Designing a minibinder against FmdE

The target is FmdE (molybdenum formylmethanofuran dehydrogenase operon) from Thermodesulfobacteriota, possibly a single domain of it.

Target sequence: MTEEQQARDQYAILLEEAGRFHGDICGGIQIGTRMTMCALRKLGIADPKGADGKKLMVFVEIDRCATDAIMALTGCRPGKRTMKVLDYGKMAATFVNLETEKAVRVTVKHKREDGEDGGSETDFGGLSEEKLLSVTEVEVPLRSEDMPGKPVRRCRCALCGEDVLDGREMNGEGATLCRPCFEKKKYYCVKTEG

Starting binder: GQRPLTPEERRRKLAEYVEAREVLEDYVRHIREEGERLAARGERAPEDTREEWRSDLEILAIYFKGIGRRLGAAYGAEADRITAALVAEVAPFL

Folding the sequences together gives this model.
Amino acid sequence: MTEEQQARDQYAILLEEAGRFHGDICGGIQIGTRMTMCALRKLGIADPKGADGKKLMVFVEIDRCATDAIMALTGCRPGKRTMKVLDYGKMAATFVNLETEKAVRVTVKHKREDGEDGGSETDFGGLSEEKLLSVTEVEVPLRSEDMPGKPVRRCRCALCGEDVLDGREMNGEGATLCRPCFEKKKYYCVKTEG
Amino acid sequence: GQRPLTPEERRRKLAEYVEAREVLEDYVRHIREEGERLAARGERAPEDTREEWRSDLEILAIYFKGIGRRLGAAYGAEADRITAALVAEVAPFL
Repeated sequence: MTEEQQARDQYAILLEEAGRFHGDICGGIQIGTRMTMCALRKLGIADPKGADGKKLMVFVEIDRCATDAIMALTGCRPGKRTMKVLDYGKMAATFVNLETEKAVRVTVKHKREDGEDGGSETDFGGLSEEKLLSVTEVEVPLRSEDMPGKPVRRCRCALCGEDVLDGREMNGEGATLCRPCFEKKKYYCVKTEG
Repeated sequence: GQRPLTPEERRRKLAEYVEAREVLEDYVRHIREEGERLAARGERAPEDTREEWRSDLEILAIYFKGIGRRLGAAYGAEADRITAALVAEVAPFL
């Protein structure tokens, strides 16, 4: 059995697992599976949900299907604080080996004319890694406030009175504020009666 | 196989080491205090809580020990010893 066939077989297994988690198999699930396989190989993490569990943290830059694939295949989850969700809308994720501090940022090479992923017709399992992905070795300046466990540092927004955990507060005009109050920008509006 | 730290990078990593140790110690204290409180009433933390404690503790320990190894063999050995002692403190509650 060729190394190429072995890789295709492993992809098919992992793709099915990610698809079961997500509920179907779309282009994003295929891409996320490829991103994960690439990153785990680069980081030397063979069994992220078993023997190598607890060694991995992932920063995802988008809340699309690829993130579900990464979650399913790595076991990293936002509520366990092993996955950080950054609202950048970019098909990119950074995988960090906590034991070695090695990290790789994986992005999808997507050209408007050639790489528009409209559906299941594209065989992302058949594309070479060099054509599909860009991989950059990076350093991630992790802090204890990024780890699981009890919140590190807790304060209260001086304007809205809500708690801010894990050093996410902002300082402005001599006051400690939550980010929405500091930036005067909320994703919602309070609904008025009338 | 990692590149050597510059002196400035090393100073920052030492600060991270201290903070990571304190966070690990605080989590162990949390487990011990809750475990002892329940034990005084003849009780034990629910299985899902104990699973959470084990999971969080393992990750915090890996992070702390990783920083120690990055700083050098002596810090790595210290981090290993501290972690082992802290885990042993709460093993009965896990």

Every structure and change in binding described here is a computed prediction, with nothing measured in the lab.

1. How does E19K, in the binder's first helix, fare? It comes out far ahead in the prediction and becomes the incumbent, the design that later swaps build on and are compared with. Both side chains rest on target S144, but lysine trades a salt bridge with target R153 for one with E145. The new pairing seems to outweigh having positive R153 nearby.

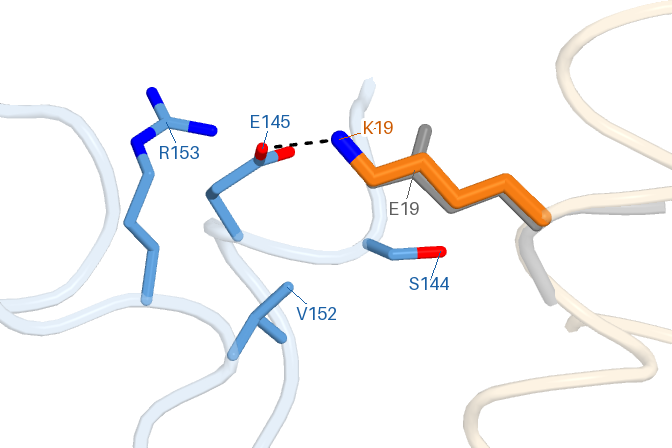
E19K beside target S144, E145 and R153, with the old side chain gray, the new one orange and target residues blue. In every panel, a dashed line is a polar contact in that particular model; the description keeps to bonds found in a majority of the models.

2. What follows from V23A in helix 1 with I67T in helix 2? The mutant falls far behind in the prediction. Alanine loses valine's packing against target V152, while position 67 only grazes target E101 either way. The lost packing is the likelier cause, though the swaps are not separated.

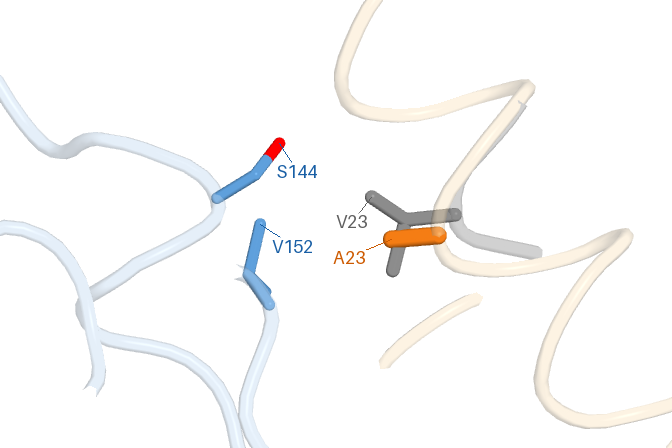
V23A beside target S144 and V152.

3. What does Y63I do in helix 2? The prediction puts it behind. Tyrosine lies against target L142, R143 and M147 and hydrogen-bonds to the L142 backbone. Isoleucine packs against target L98 and M147, and binder E16 loses its hold on target R143 and S144. This loop probably suits a broad ring better.

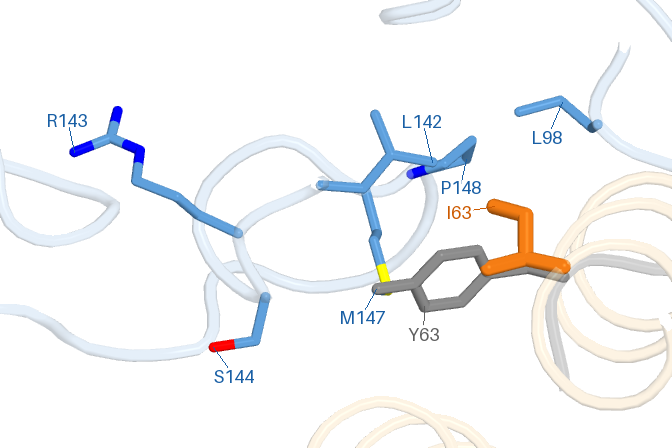
Y63I among target L98, L142, R143 and M147.

4. Where does V23I land? Far behind the incumbent in the prediction. Isoleucine still meets target V152, but binder Y27 and H30 lose packing against target G149 and K150, respectively. One extra carbon may be enough to shift how helix 1 sits.

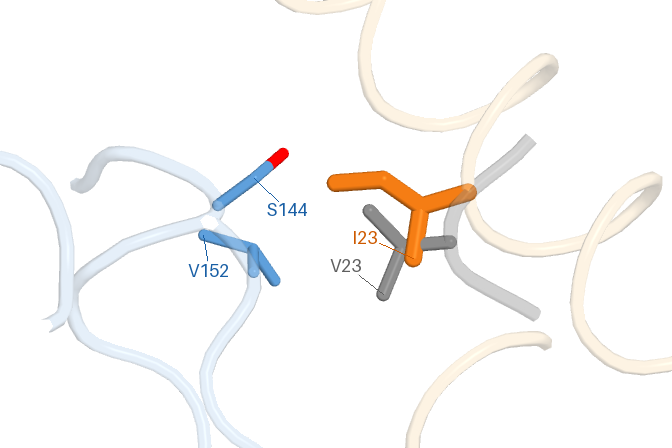
V23I beside target S144 and V152.

5. How do I67L and R69T, both in helix 2, compare? They come out level in the prediction and are not kept. Position 67 still just brushes target E101. Threonine gives up arginine's hydrogen bond to the target E99 backbone, which suggests that bond is dispensable.

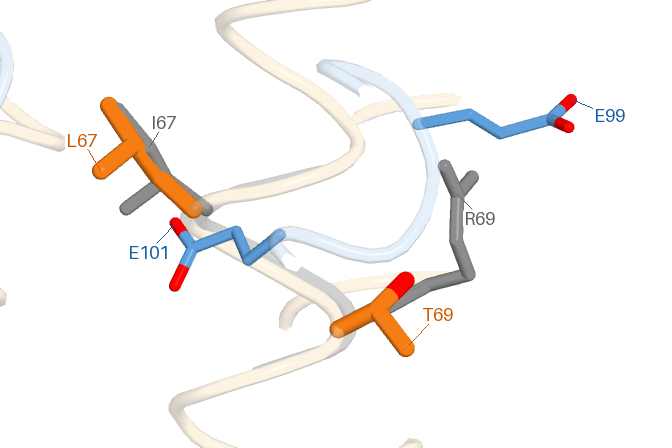
I67L and R69T near target E99 and E101.

6. What about Q2R, in the binder's opening loop? The prediction is about even, so the incumbent stays. Arginine keeps the hydrogen bond to the target T100 backbone and adds a salt bridge to target E139. Binder R3 already pairs with that glutamate, perhaps leaving little to gain.

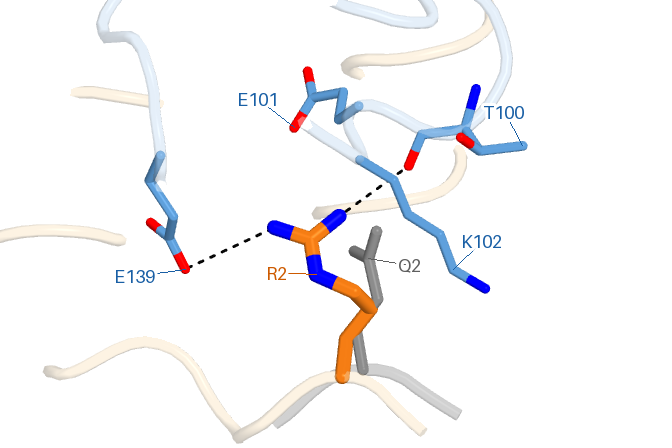
Q2R near target T100 and E139.

7. What happens when I59Q joins Y63F in helix 2? The mutant runs level in the prediction and is set aside. Glutamine retains packing against target K54 and P148 and adds a hydrogen bond to the K54 backbone. Phenylalanine loses the bond to target L142 but still covers L142, R143 and M147, along with S144. The ring may matter more than the hydroxyl, although glutamine could be compensating.

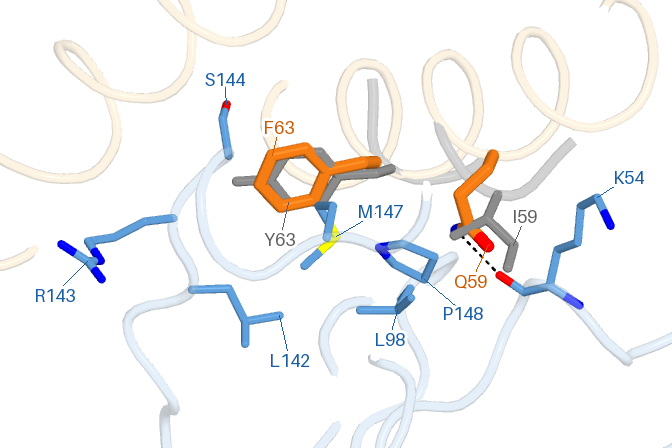
Y63F and I59Q among target K54, L142, M147 and P148.

8. How does K13I in helix 1 do alongside I59M? The pair comes out behind in the prediction. Isoleucine forfeits lysine's salt bridge to target E101 and finds no lasting contact. Methionine keeps target K54 and P148 and also reaches T82 and M147, so the missing charge pair is the more plausible cost.

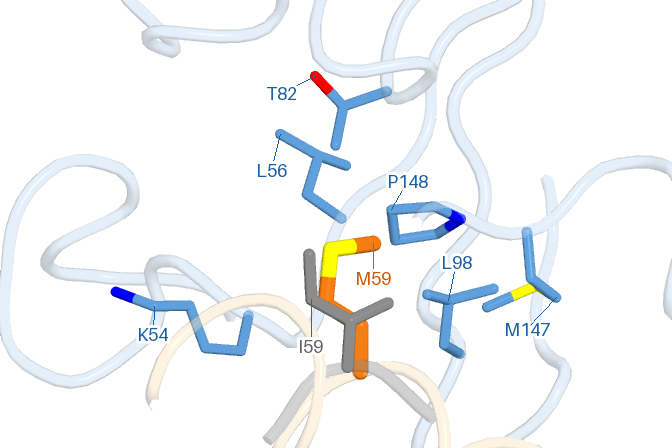
I59M among target K54, T82, M147 and P148.

9. What comes of E58R and I62H in helix 2? They land far behind in the prediction. In the incumbent, both positions lean on target K54, and I62 also meets target L98 and E99. The mutant cannot be placed reliably, so its contacts are unknown. Arginine might repel the lysine, or histidine might fit poorly where a nonpolar side chain sat.

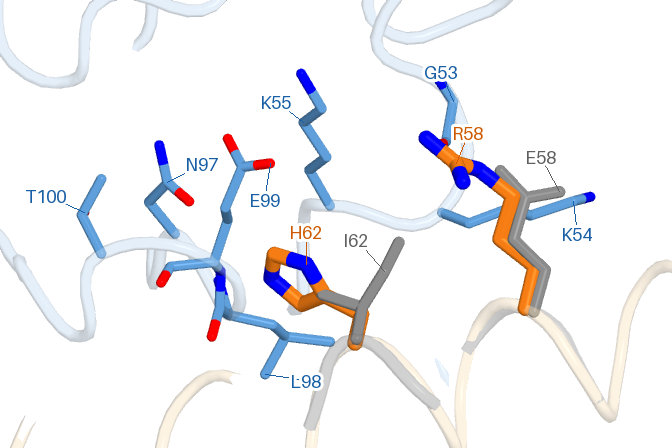
I62H and E58R, laid onto the earlier design's pose, near target K54, L98 and E99.

10. Where does Q2L with L60F in helix 2 stand? The prediction leaves it far behind. Leucine at 2 exchanges the hydrogen bond to target T100 for packing against E101. Phenylalanine at 60 loses target M147 and only skims P148 and K150, while binder Y27 and H30 also lose contacts. The ring may be too bulky, but either swap could be responsible.

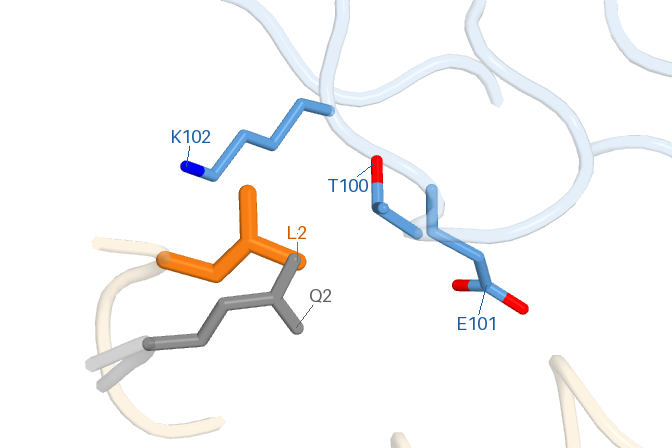
Q2L near target T100, E101 and K102.

11. How does Y27E in helix 1 fare with I59L? This mutant trails far behind in the prediction. Binder Y27 had covered target G149 and K150, and binder I59 had met target K54 and P148. No dependable arrangement emerges to explain the result, though losing the aromatic surface is a reasonable suspect.

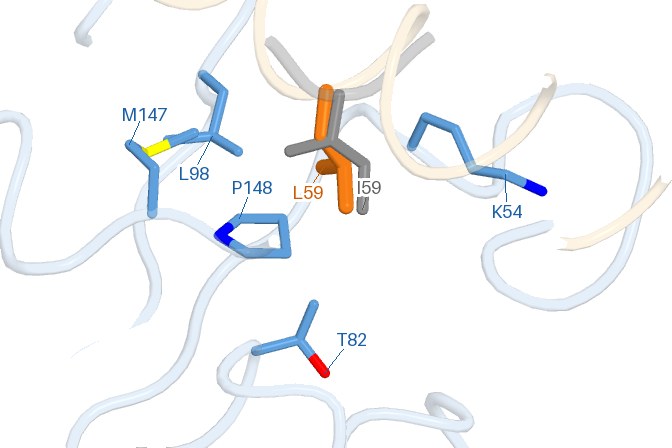
I59L among target K54, M147 and P148.

12. What do K13F and Y63V do together? They come out far behind in the prediction, with the binder's placement uncertain. The swaps remove the charge that paired with target E101 and the ring that lay against target L142, R143 and M147. Both losses could contribute, in line with mutants 3 and 8.

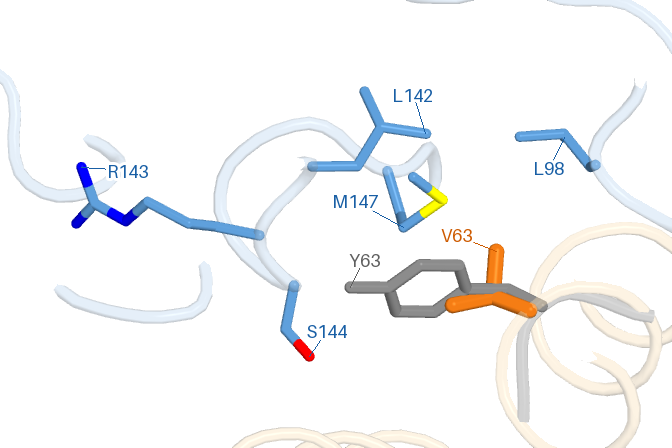
Y63V, laid onto the earlier design's pose, near target L142, R143 and M147.

13. What about H30Y in helix 1 with G66A in helix 2? The pair comes out ahead in the prediction, and both swaps join K19 in the incumbent. Tyrosine keeps histidine's packing against target K150, though not its hydrogen bond. Alanine settles against target E99, which glycine scarcely reached. Binder S55 also gains contact with target K54, and binder Y63 with target S144. A snugger fit may explain the gain, but neither swap can claim it alone.

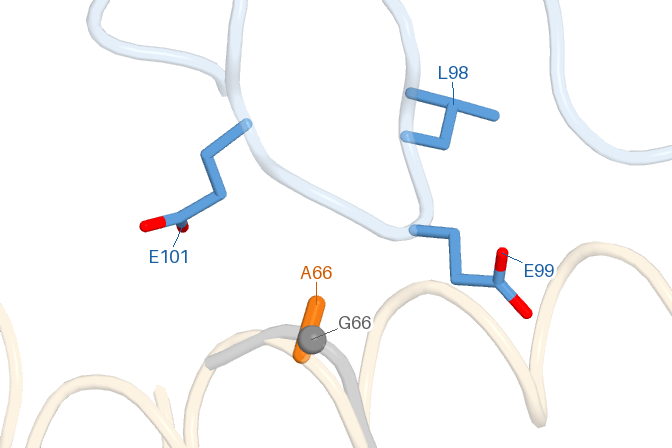
G66A near target L98, E99 and E101.

14. How does E16D in helix 1 do with Y63Q? The prediction drops it far behind. Binder E16 had rested on target R143 and hydrogen-bonded to S144, while binder Y63 bonded to the backbone of target L142 and S144. The mutant has no trustworthy placement, but a shorter acid and a missing ring could both loosen the modelled hold on this loop.

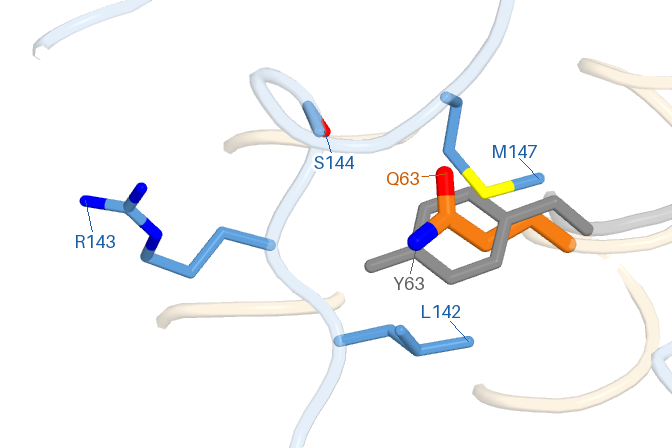
Y63Q among target L142, R143, S144 and M147.

15. What follows from K19E with D56N in helix 2? The mutant finishes far behind in the prediction. Glutamate faces target E145 with a like charge where lysine formed a salt bridge, and binder E16 loses its hydrogen bonds to target S144. Asparagine keeps target G149 and adds P148. Given mutant 1, the charge reversal is probably the main cause.

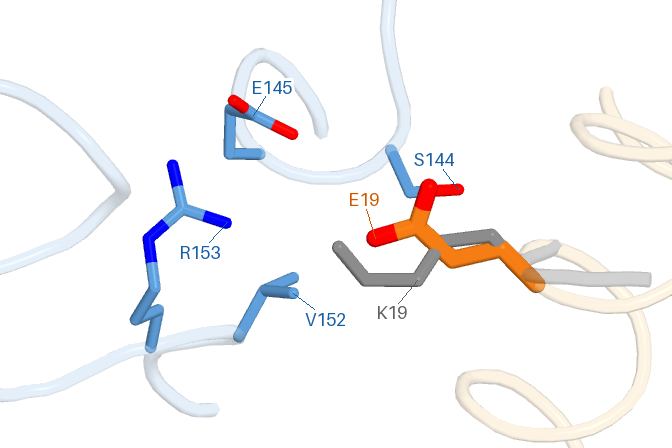
K19E beside target S144, E145 and R153.

16. Where do K13H and A66R land? Far behind the incumbent in the prediction. Histidine loses the salt bridge to target E101. Arginine forms its own with that residue and bonds to the target L98 backbone, replacing alanine's packing against E99, while binder Q2 and D56 lose contacts. The long side chain may displace the binder, or the bridge may need to come from position 13.

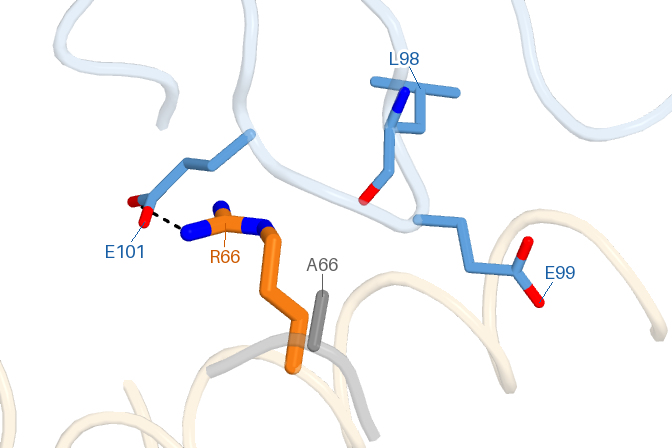
A66R near target L98, E99 and E101.

17. What does I59T do? It comes out level in the prediction, so I59 stays. Threonine retains target P148 and replaces packing against target K54 with a hydrogen bond to its backbone, apparently an even exchange.

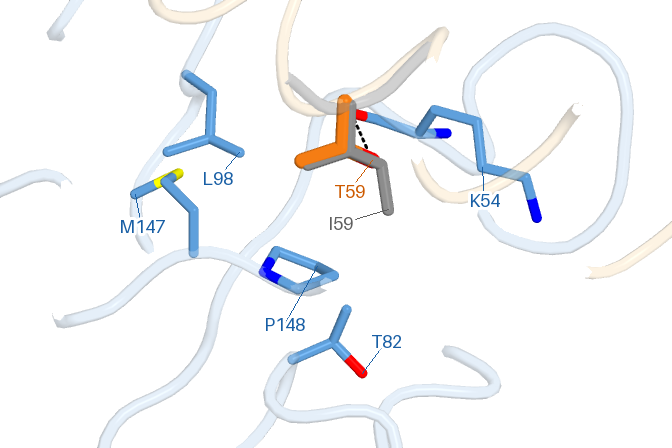
I59T among target K54, M147 and P148.

The best design overall carries E19K, H30Y and G66A, and comes out far ahead of the start in the prediction, with a confidently modelled interface.

Final binder: GQRPLTPEERRRKLAEYVKAREVLEDYVRYIREEGERLAARGERAPEDTREEWRSDLEILAIYFKAIGRRLGAAYGAEADRITAALVAEVAPFL

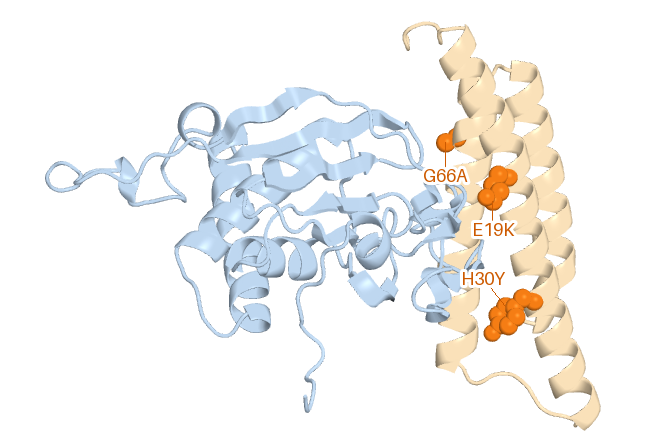
The whole final complex, with the target pale blue, the binder pale orange and the side chains that differ from the start as orange spheres.

The predictions favor a binder that fits closely along target residues L142 to R153. The clearest preferences are lysine at binder position 19, facing target E145, valine at 23 against target V152, and an aromatic ring at 63. Evidence from paired swaps also favors binder Y30 together with a small A66 and, less directly, keeping the charges of K13, E16 and E58 and the packing surfaces of Y27, L60 and I62. Binder position 59 accepts a polar side chain that bonds to the target backbone, and positions 2, 67 and 69 tolerate some change. The predictions argue against an acid at 19, isoleucine at 23 or a ringless residue at 63, and more tentatively against alanine at 23, added bulk at 60 or 66, or losing the positive charge at 13.